The starting design is a 65-residue minibinder with three helices, and its target is a bacterial antitoxin.

Target sequence: MKLSESVKSISYLKSNAAEIINEIGENKRSYVITQNGDAKAVLLDIESYEEIKDTLVLLKMLTQSSKSKHEGDYKSATQATKDLRNRIKKLNEA

Starting design: SERERESLQEALALLYLQQFSSKFKKVRSPEEAQRVYAETRALAAEESPELAESFKELFDKLLNQ

Here is the predicted structure of the unmutated complex.
Amino acid sequence: MKLSESVKSISYLKSNAAEIINEIGENKRSYVITQNGDAKAVLLDIESYEEIKDTLVLLKMLTQSSKSKHEGDYKSATQATKDLRNRIKKLNEA
Amino acid sequence: SERERESLQEALALLYLQQFSSKFKKVRSPEEAQRVYAETRALAAEESPELAESFKELFDKLLNQ
């Protein structure tokens, strides 16, 4: 499905709020809400929001490590990803 | 207007970032990460070339912060 099909007006949100919340919860669908042609809000389920945060932290850590070893070998991305996810999970438990 | 177009492009780029993040959970190698990125950017490009560029700009911006 093209994500531009998830652009909905504020009027649509008002008229379809139950359906939208159901789609967010059931299908992890996201929406852009417009008012007067301007994108004013993005609607995401809570789990998707947390996934974006975790992904950004992980990517930044990999980028910082990769930059310091720019010409060196890279460790297995699978192992590095697992290690970093565990460290991120411990930080979020604080 | 251009402001309206820009705000929409930024918001849609964020939706594509969410789609990337969802697939990134299963990545086990650098080759897989690049493939997921390329797939996500290609989906944005099916909407418009400008959206693919907005996605790239958002992605790069967030990694450099």
């Amino acid at each position: 499905m093209k994500l531009s099909e998830s652009v909905k007006s504020i009027s649509y949100l008002k008229s379809n709020a139950a359906e939208i919340i159901n789609e967010i919860g059931e299908n992890k669908r996201s929406y852009v809400i417009t008012q007067n042609g301007d994108a004013k809000a993005v609607l995401l389920d809570i789990e998707s929001y947390e996934e974006i945060k975790d992904t950004l932290v992980l990517l930044k850590m990999l980028t910082q490590s990769s930059k310091s070893k720019h010409e060196g070998d890279y460790k297995s991305a699978t192992q590095a990803t697992k290690d970093l996810r565990n460290r991120i999970k411990k930080l979020n438990e604080a | 207007s251009e402001r309206e177009r820009e705000s929409l492009q930024e918001a849609l780029a964020l939706l594509y970032l969410q789609q990337f993040s969802s697939k990134f959970k299963k990545v086990r190698s650098p080759e897989e990460a690049q493939r997921v990125y390329a797939e996500t950017r290609a989906l944005a490009a099916e909407e418009s070339p400008e959206l693919a560029e907005s996605f790239k700009e958002l992605f790069d911006k967030l990694l450099n912060q």

Helix 1 supplies most of the interface. Its L8, A11, L12, L14, L15 and Y16 cover a nonpolar patch formed by target L3, V7, V32 and V42. Further along, Q18 hydrogen-bonds to target S48, and K25 pairs with target E51. F20 and F24, joined by F59, L62 and L63 of helix 3, lie against the target helix bearing T55, L56 and L59.

All structures and binding outcomes here are computed predictions, and none is an experimental measurement. Residues belong to the binder unless marked as the target's.

## Variant 1: A11R, F24M

In helix 1, A11 touches target V32, while F24 meets target T55, L58 and L59 and makes a backbone hydrogen bond to target R85. The predicted effect of A11R with F24M is unfavorable for binding, so the starting design remains the running best. Arginine additionally reaches target A39 and V42, but methionine loses target L58 and R85. The binder shifts, drawing Q18 off target L44 and I52, which may outweigh the gains.

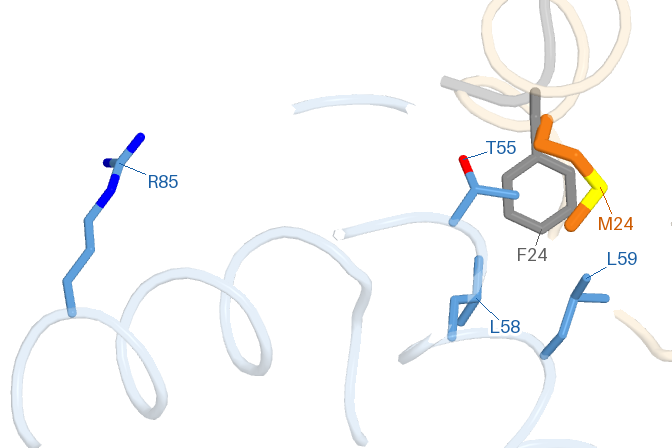
F24M beside target T55, L58, L59 and R85, with the old side chain gray, the new one orange and target residues blue. These views use one predicted model apiece and draw its polar contacts as dashes; the text goes by what most predictions agree on, which may be fewer bonds.

## Variant 2: F20L, F59H

Both phenylalanines rest on target L59, and F20 also meets target T55. Predicted binding after these edits is much weaker, and both are dropped. The binder has no reliable placement. One possible cause is that polar histidine makes a poor partner for leucine.

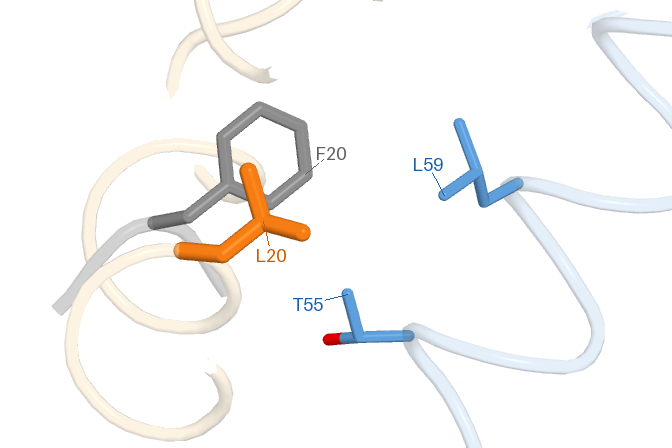
F20L with target T55 and L59.

## Variant 3: Y16W, Q18W

Y16 lies against target L3, and Q18 fits among target L44, S48 and I52. Upon changing both to tryptophan, the complex is predicted to form far less readily. Its geometry is uncertain, but two bulky rings may overcrowd this face of helix 1.

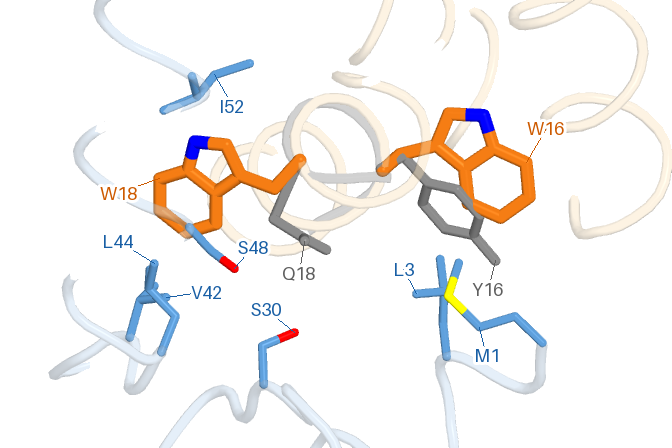
Y16W and Q18W with target L3, L44, S48 and I52.

## Variant 4: R3G, L63W

R3, early in helix 1, has no lasting target contact, while L63 touches target L59. The computed effect of R3G with L63W is unfavorable for binding. Glycine grazes target D38, and tryptophan spans target L59, T63 and T81. These added contacts do not explain the decline, though glycine may loosen the start of the helix.

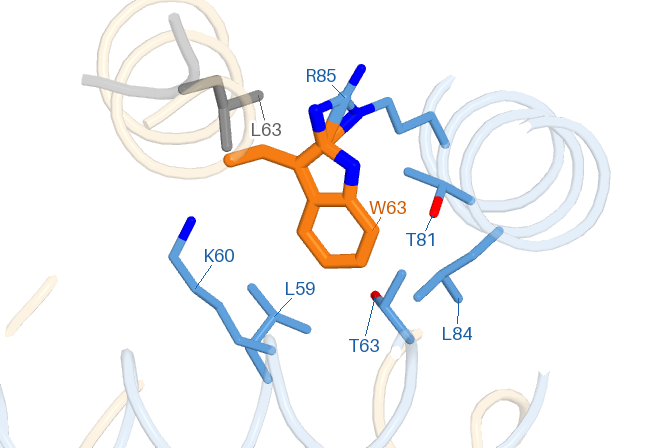
L63W with target L59, T63 and T81.

## Variant 5: L15H, Y16V, Q18E

L15 and Y16 share target L3, L15 also covers target V32, and Q18 bonds to target S48. Modelled binding after the three edits is much weaker, and no dependable arrangement emerges. Histidine and charged glutamate would probably be costly to bury against these largely nonpolar surfaces.

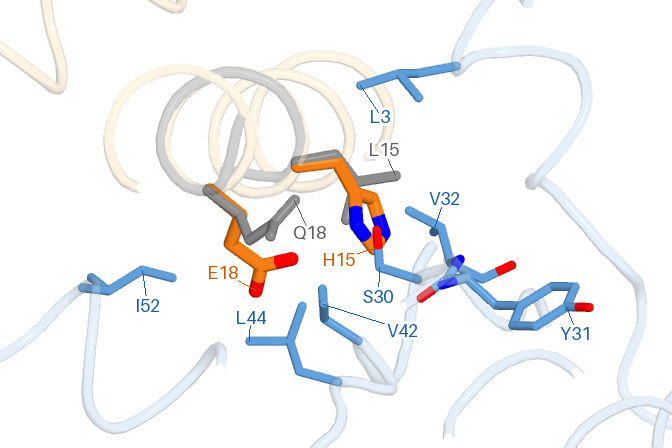
L15H and Q18E laid onto the earlier pose, with target L3, V32, L44 and I52.

## Variant 6: E4Q, L63V

E4 touches target G37, close to the like charge of target D38, and L63 meets target L59. Upon E4Q and L63V, the complex is expected to form more readily, making this the running best.

Q4 contacts target G37 and D38 and hydrogen-bonds to the backbone of target N36. V63 retains target L59 and adds a backbone hydrogen bond to target T63, although F24 loses its bond to target R85. Replacing an acid with an amide plausibly relieves repulsion, but either edit could supply the gain.

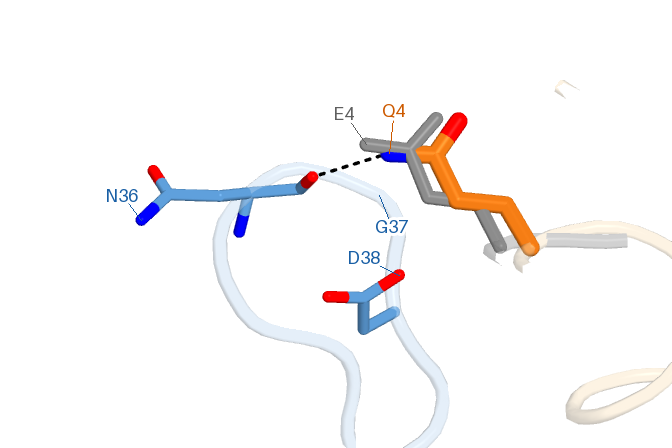
E4Q with target N36, G37 and D38.

## Variant 7: K25R, L62T

K25 forms a salt bridge with target E51 near the positive target K28, and L62 leans on target L56. The predicted effect of this pair is unfavorable for binding. R25 keeps the bridge, T62 keeps its partner, and Q65 gains a backbone hydrogen bond to target K60. The contacts offer no clear cause, though threonine may cover a leucine less well.

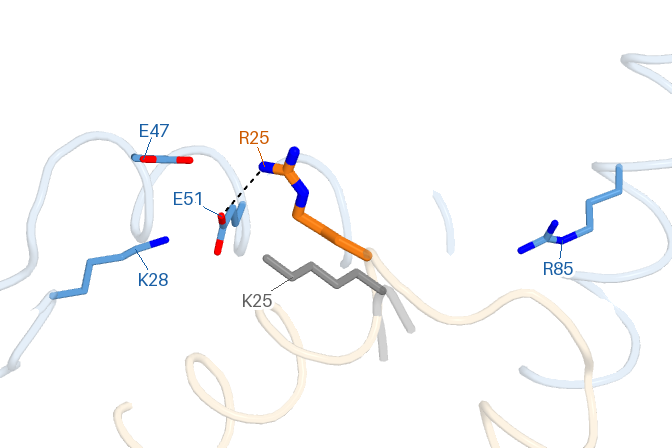
K25R with target K28 and E51.

## Variant 8: Y16N, F24H, Y37F

In the running best, Y16 touches target L3 and bonds to its backbone, F24 meets target T55, L59 and T81, and Y37 in helix 2 has no regular partner on the target. Computed binding after these edits is far weaker. The new contacts are uncertain, but more polar side chains at 16 and 24 may suit the target's leucines poorly.

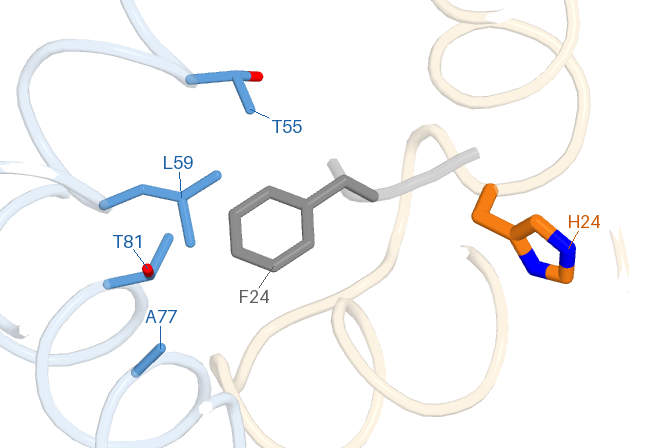
F24H laid onto the earlier pose, with target T55, L59 and T81.

## Variant 9: L8Q, F24P

L8 covers target V7, and F24 sits against target T55, L59 and T81. Upon L8Q and F24P, the complex is predicted to form much less readily, with no trustworthy placement. Glutamine puts an amide on a nonpolar patch, while proline, lacking a backbone NH, may distort helix 1.

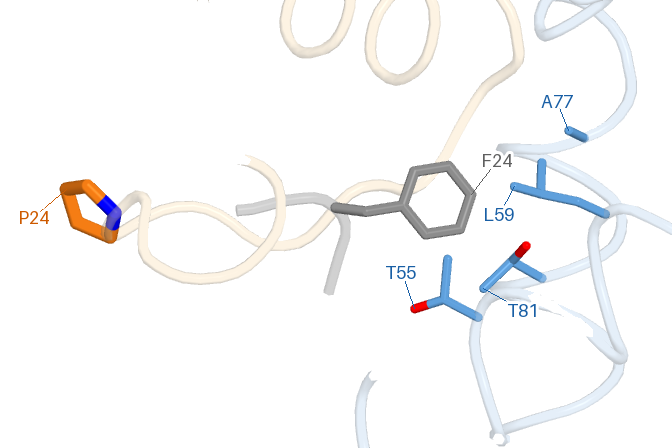
F24P laid onto the earlier pose, with target T55, L59 and T81.

## Variant 10: Q18T, K25D

Q18 provides the hydrogen bond to target S48, and K25 the salt bridge to target E51. The modelled effect of replacing both is unfavorable for binding. T18 still touches target L44 and I52 but lacks the bond, and D25 makes no persistent contact. The binder shifts, bonding Q4 to target D38 and bringing Q19 onto target L3, apparently too little compensation for the lost polar links.

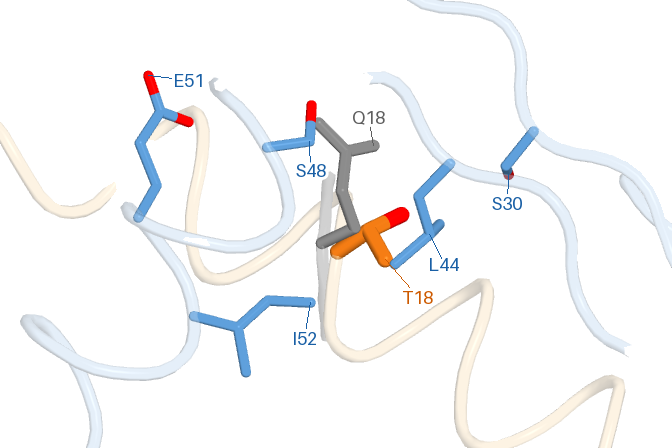
Q18T with target L44, S48 and I52.

## Variant 11: F24R, K25Y

These neighbors face the target helix, F24 at target T55 and L59 and K25 at target E51. Predicted binding after the two edits is much weaker. No placement is convincing, perhaps because arginine brings charge to a leucine surface while tyrosine cannot form the salt bridge.

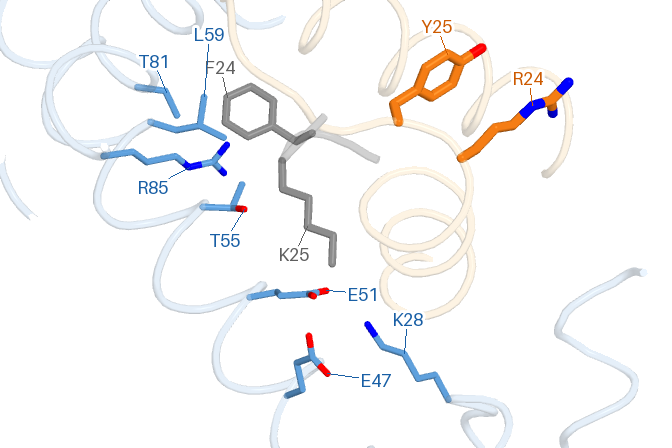
F24R and K25Y laid onto the earlier pose, with target E51, T55 and L59.

## Variant 12: A11G, F20T

A11 rests on target V32, and F20 on target T55. Upon A11G and F20T, the complex is predicted to form more readily, and both edits join the running best.

G11 only brushes target V32 and V42, and T20 has no lasting contact. The binder resettles, however: L12 reaches target L3, L15 reaches target Y31, and Q18 bonds to the backbone of target K28. In exchange, L12 leaves target S4, Q18 leaves target L44, and S21 leaves target I52. Smaller side chains may let helix 1 seat better, though their contributions cannot be separated.

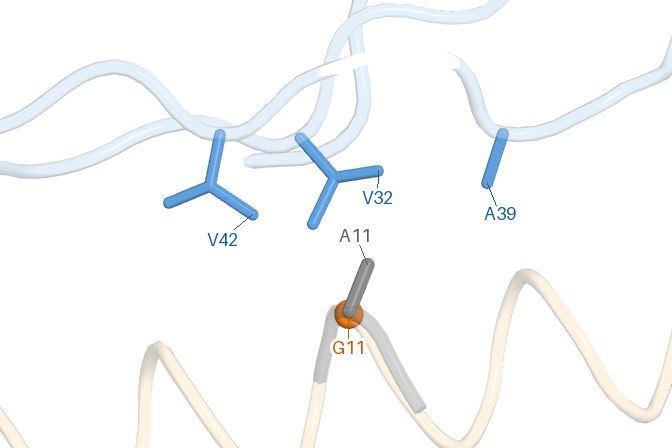
A11G with target V32, A39 and V42.

## Variant 13: V27A, S54A

V27, in the loop after helix 1, lightly touches target L58, L59 and L62, while S54 in helix 3 has no steady target partner. The predicted effect of the two alanines is unfavorable for binding. A27 loses target L59, L15 loses target L3, and Q18 loses its bond to target K28. These losses may outweigh new contacts from S21 and F24 to target T55.

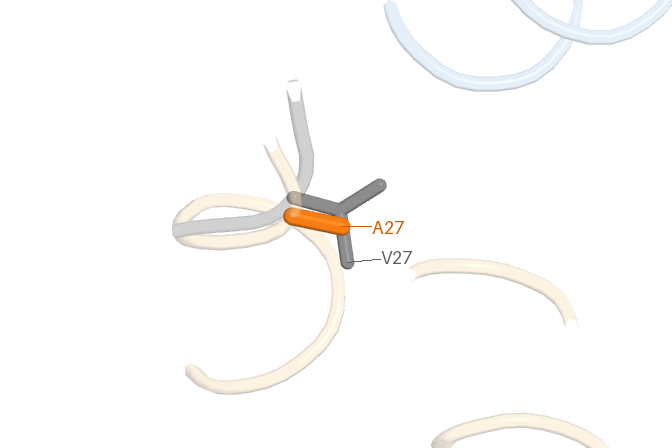
V27A, with the old binder laid onto the new pose and no target residue near enough to draw.

## Variant 14: L12T, S29A, E47N

L12 lies on target L3, loop residue S29 grazes target L62, and E47 in helix 2 skims target K2 and L3. Expected binding after these edits is far weaker. T12 only brushes target L3, V7 and V32, A29 still grazes target L62, and N47 disengages. Thinner coverage of the nonpolar patch is a plausible cause.

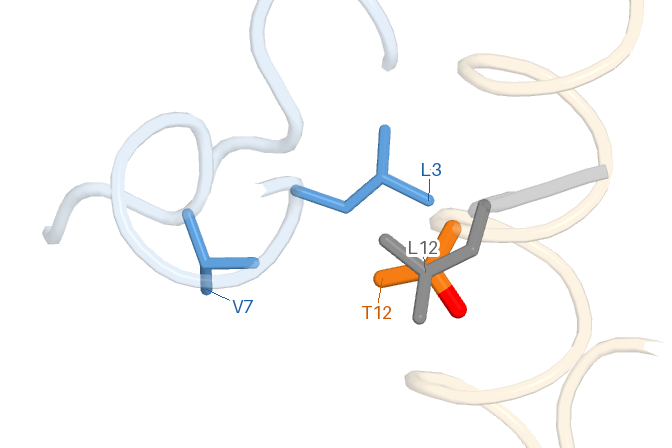
L12T with target L3 and V7.

## Variant 15: Q18L, F59L

Q18 now hydrogen-bonds to target S30, S48 and the backbone of target K28, while F59 covers target L59. Upon changing both to leucine, the complex is computed to form far less readily. L18 touches target L44 and I52, but its side chain cannot hydrogen-bond. The binder's new L59 scarcely reaches target L56 and L59. Both the lost bonds and the looser packing may contribute.

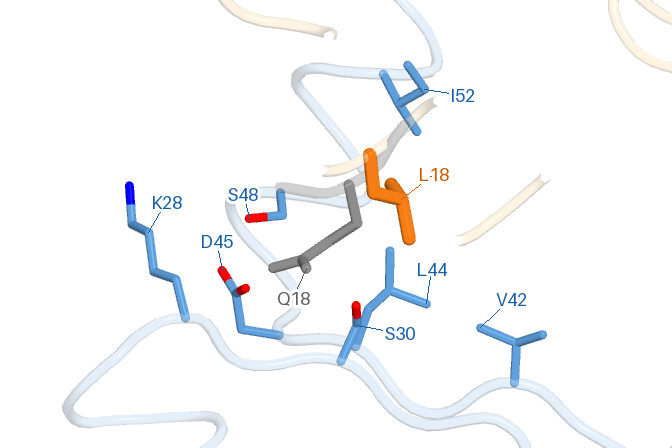
Q18L with target K28, S30, L44, S48 and I52.

## Variant 16: L8V, K25R, A33V

L8 contacts target V7, K25 pairs with target E51, and A33 in helix 2 just reaches target L59. The predicted effect of these edits is favorable for binding, and all three enter the running best.

V8 retains target V7, R25 gives up the salt bridge for glancing contacts, and V33 settles against target L59 and L62. S7, L12 and L15 gain target A39, V7 and V42, respectively, while Q18 loses its bond to target K28. Broader nonpolar packing seems a likelier explanation than the arginine, which also appears in variant 7.

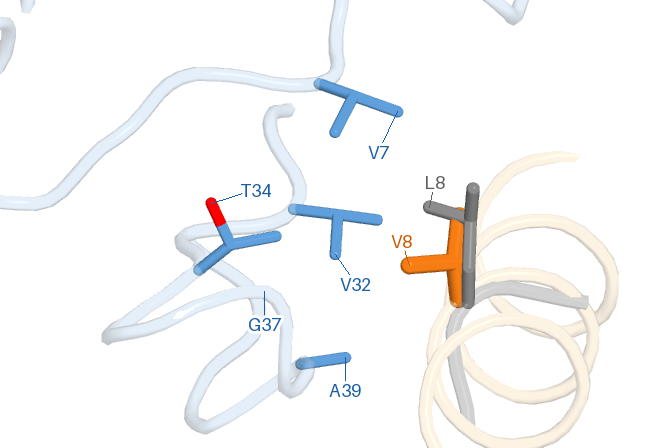
L8V with target V7, V32 and A39.

## Variant 17: L15I, S21P, Q65N

L15 sits among target L3, S30, Y31, V32 and V42. S21 grazes target T55, and the terminal Q65 grazes target K60. Modelled binding after these edits is much weaker, with no reliable arrangement. Proline within helix 1 is the main suspect, since it interrupts backbone hydrogen bonding.

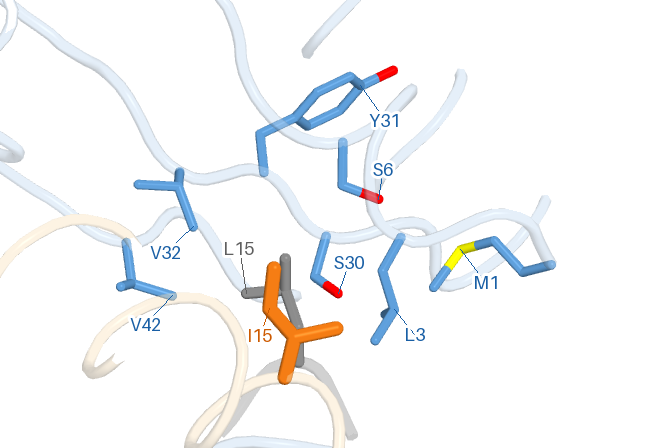
L15I with target L3, S30, Y31, V32 and V42.

## Variant 18: L15I, S21L

L15 again starts between target L3 and the target's strands, with S21 just touching target T55. Upon L15I and S21L, the complex is predicted to form more readily, and this becomes the running best.

I15 keeps target L3, S30 and Y31, while L12 takes over target V32. L21 lies across target E51, I52 and T55, probably filling space that serine leaves open. Isoleucine is evidently tolerated here, which strengthens the case against proline in variant 17.

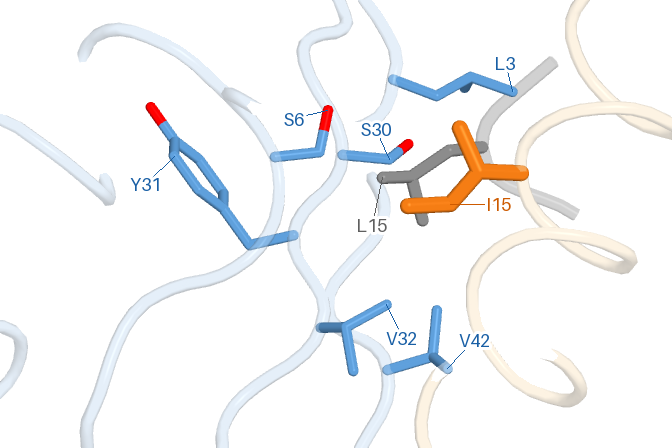
L15I with target L3, S30, Y31 and V32.

## Variant 19: P30A, Y37H

In helix 2, P30 brushes target L62 and Y37 makes no lasting target contact. The computed effect of this pair is about neutral for binding, so the running best stands. A30 skims target L62, T63 and S66, and H37 stays unengaged, suggesting that both positions are peripheral.

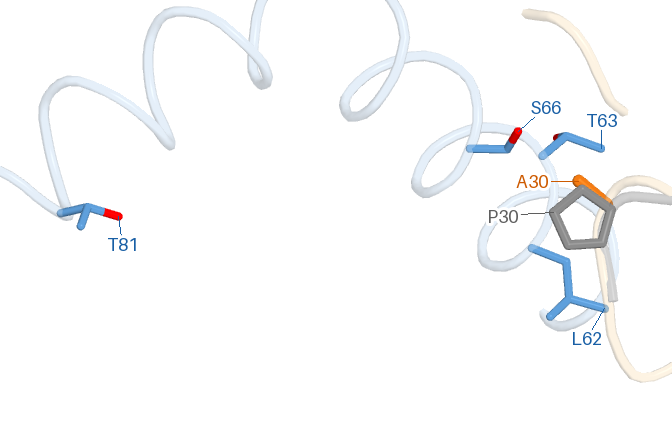
P30A with target L62, T63 and S66.

## What the target wants

The overall best is variant 18: SERQRESVQEGLALIYLQQTLSKFRKVRSPEEVQRVYAETRALAAEESPELAESFKELFDKLVNQ

It carries E4Q, L8V, A11G, L15I, F20T, S21L, K25R, A33V and L63V. Its predicted binding is far stronger than the starting design's, and its interface is modelled with confidence.

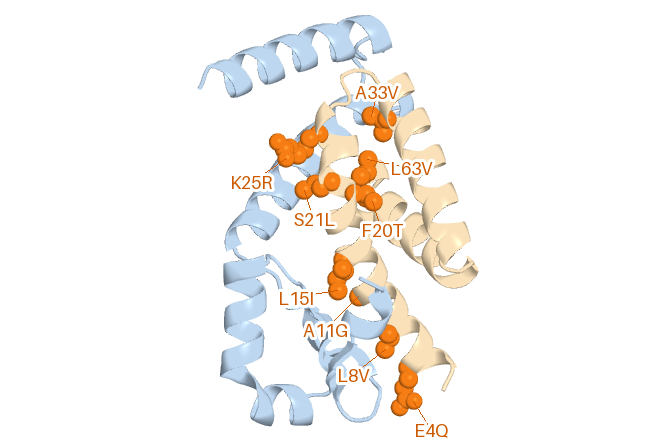
The final complex, with the target pale blue, the binder pale orange and side chains that differ from the start as orange spheres.

The predictions favor two nonpolar surfaces. V8, L12, L14, I15 and Y16 cover the patch around target L3, V7, V32 and V42, helped by L51. L21, F24, V33, F59, L62 and V63 follow the target helix from I52 to T63, converging on target L59. Neutral polar groups complete the fit: Q18 bonds to target S30 and S48, while Q4 and S7 bond to the target backbone at N36 and A39. Small residues suit positions 11 and 20 together, and position 25 accepts lysine or arginine without requiring a salt bridge.

The predictions disfavor proline within helix 1, replacement of Q18, and polar or charged substitutes at 8, 12, 15, 24 and 59. Because every variant combines edits, these preferences for single positions remain inferences.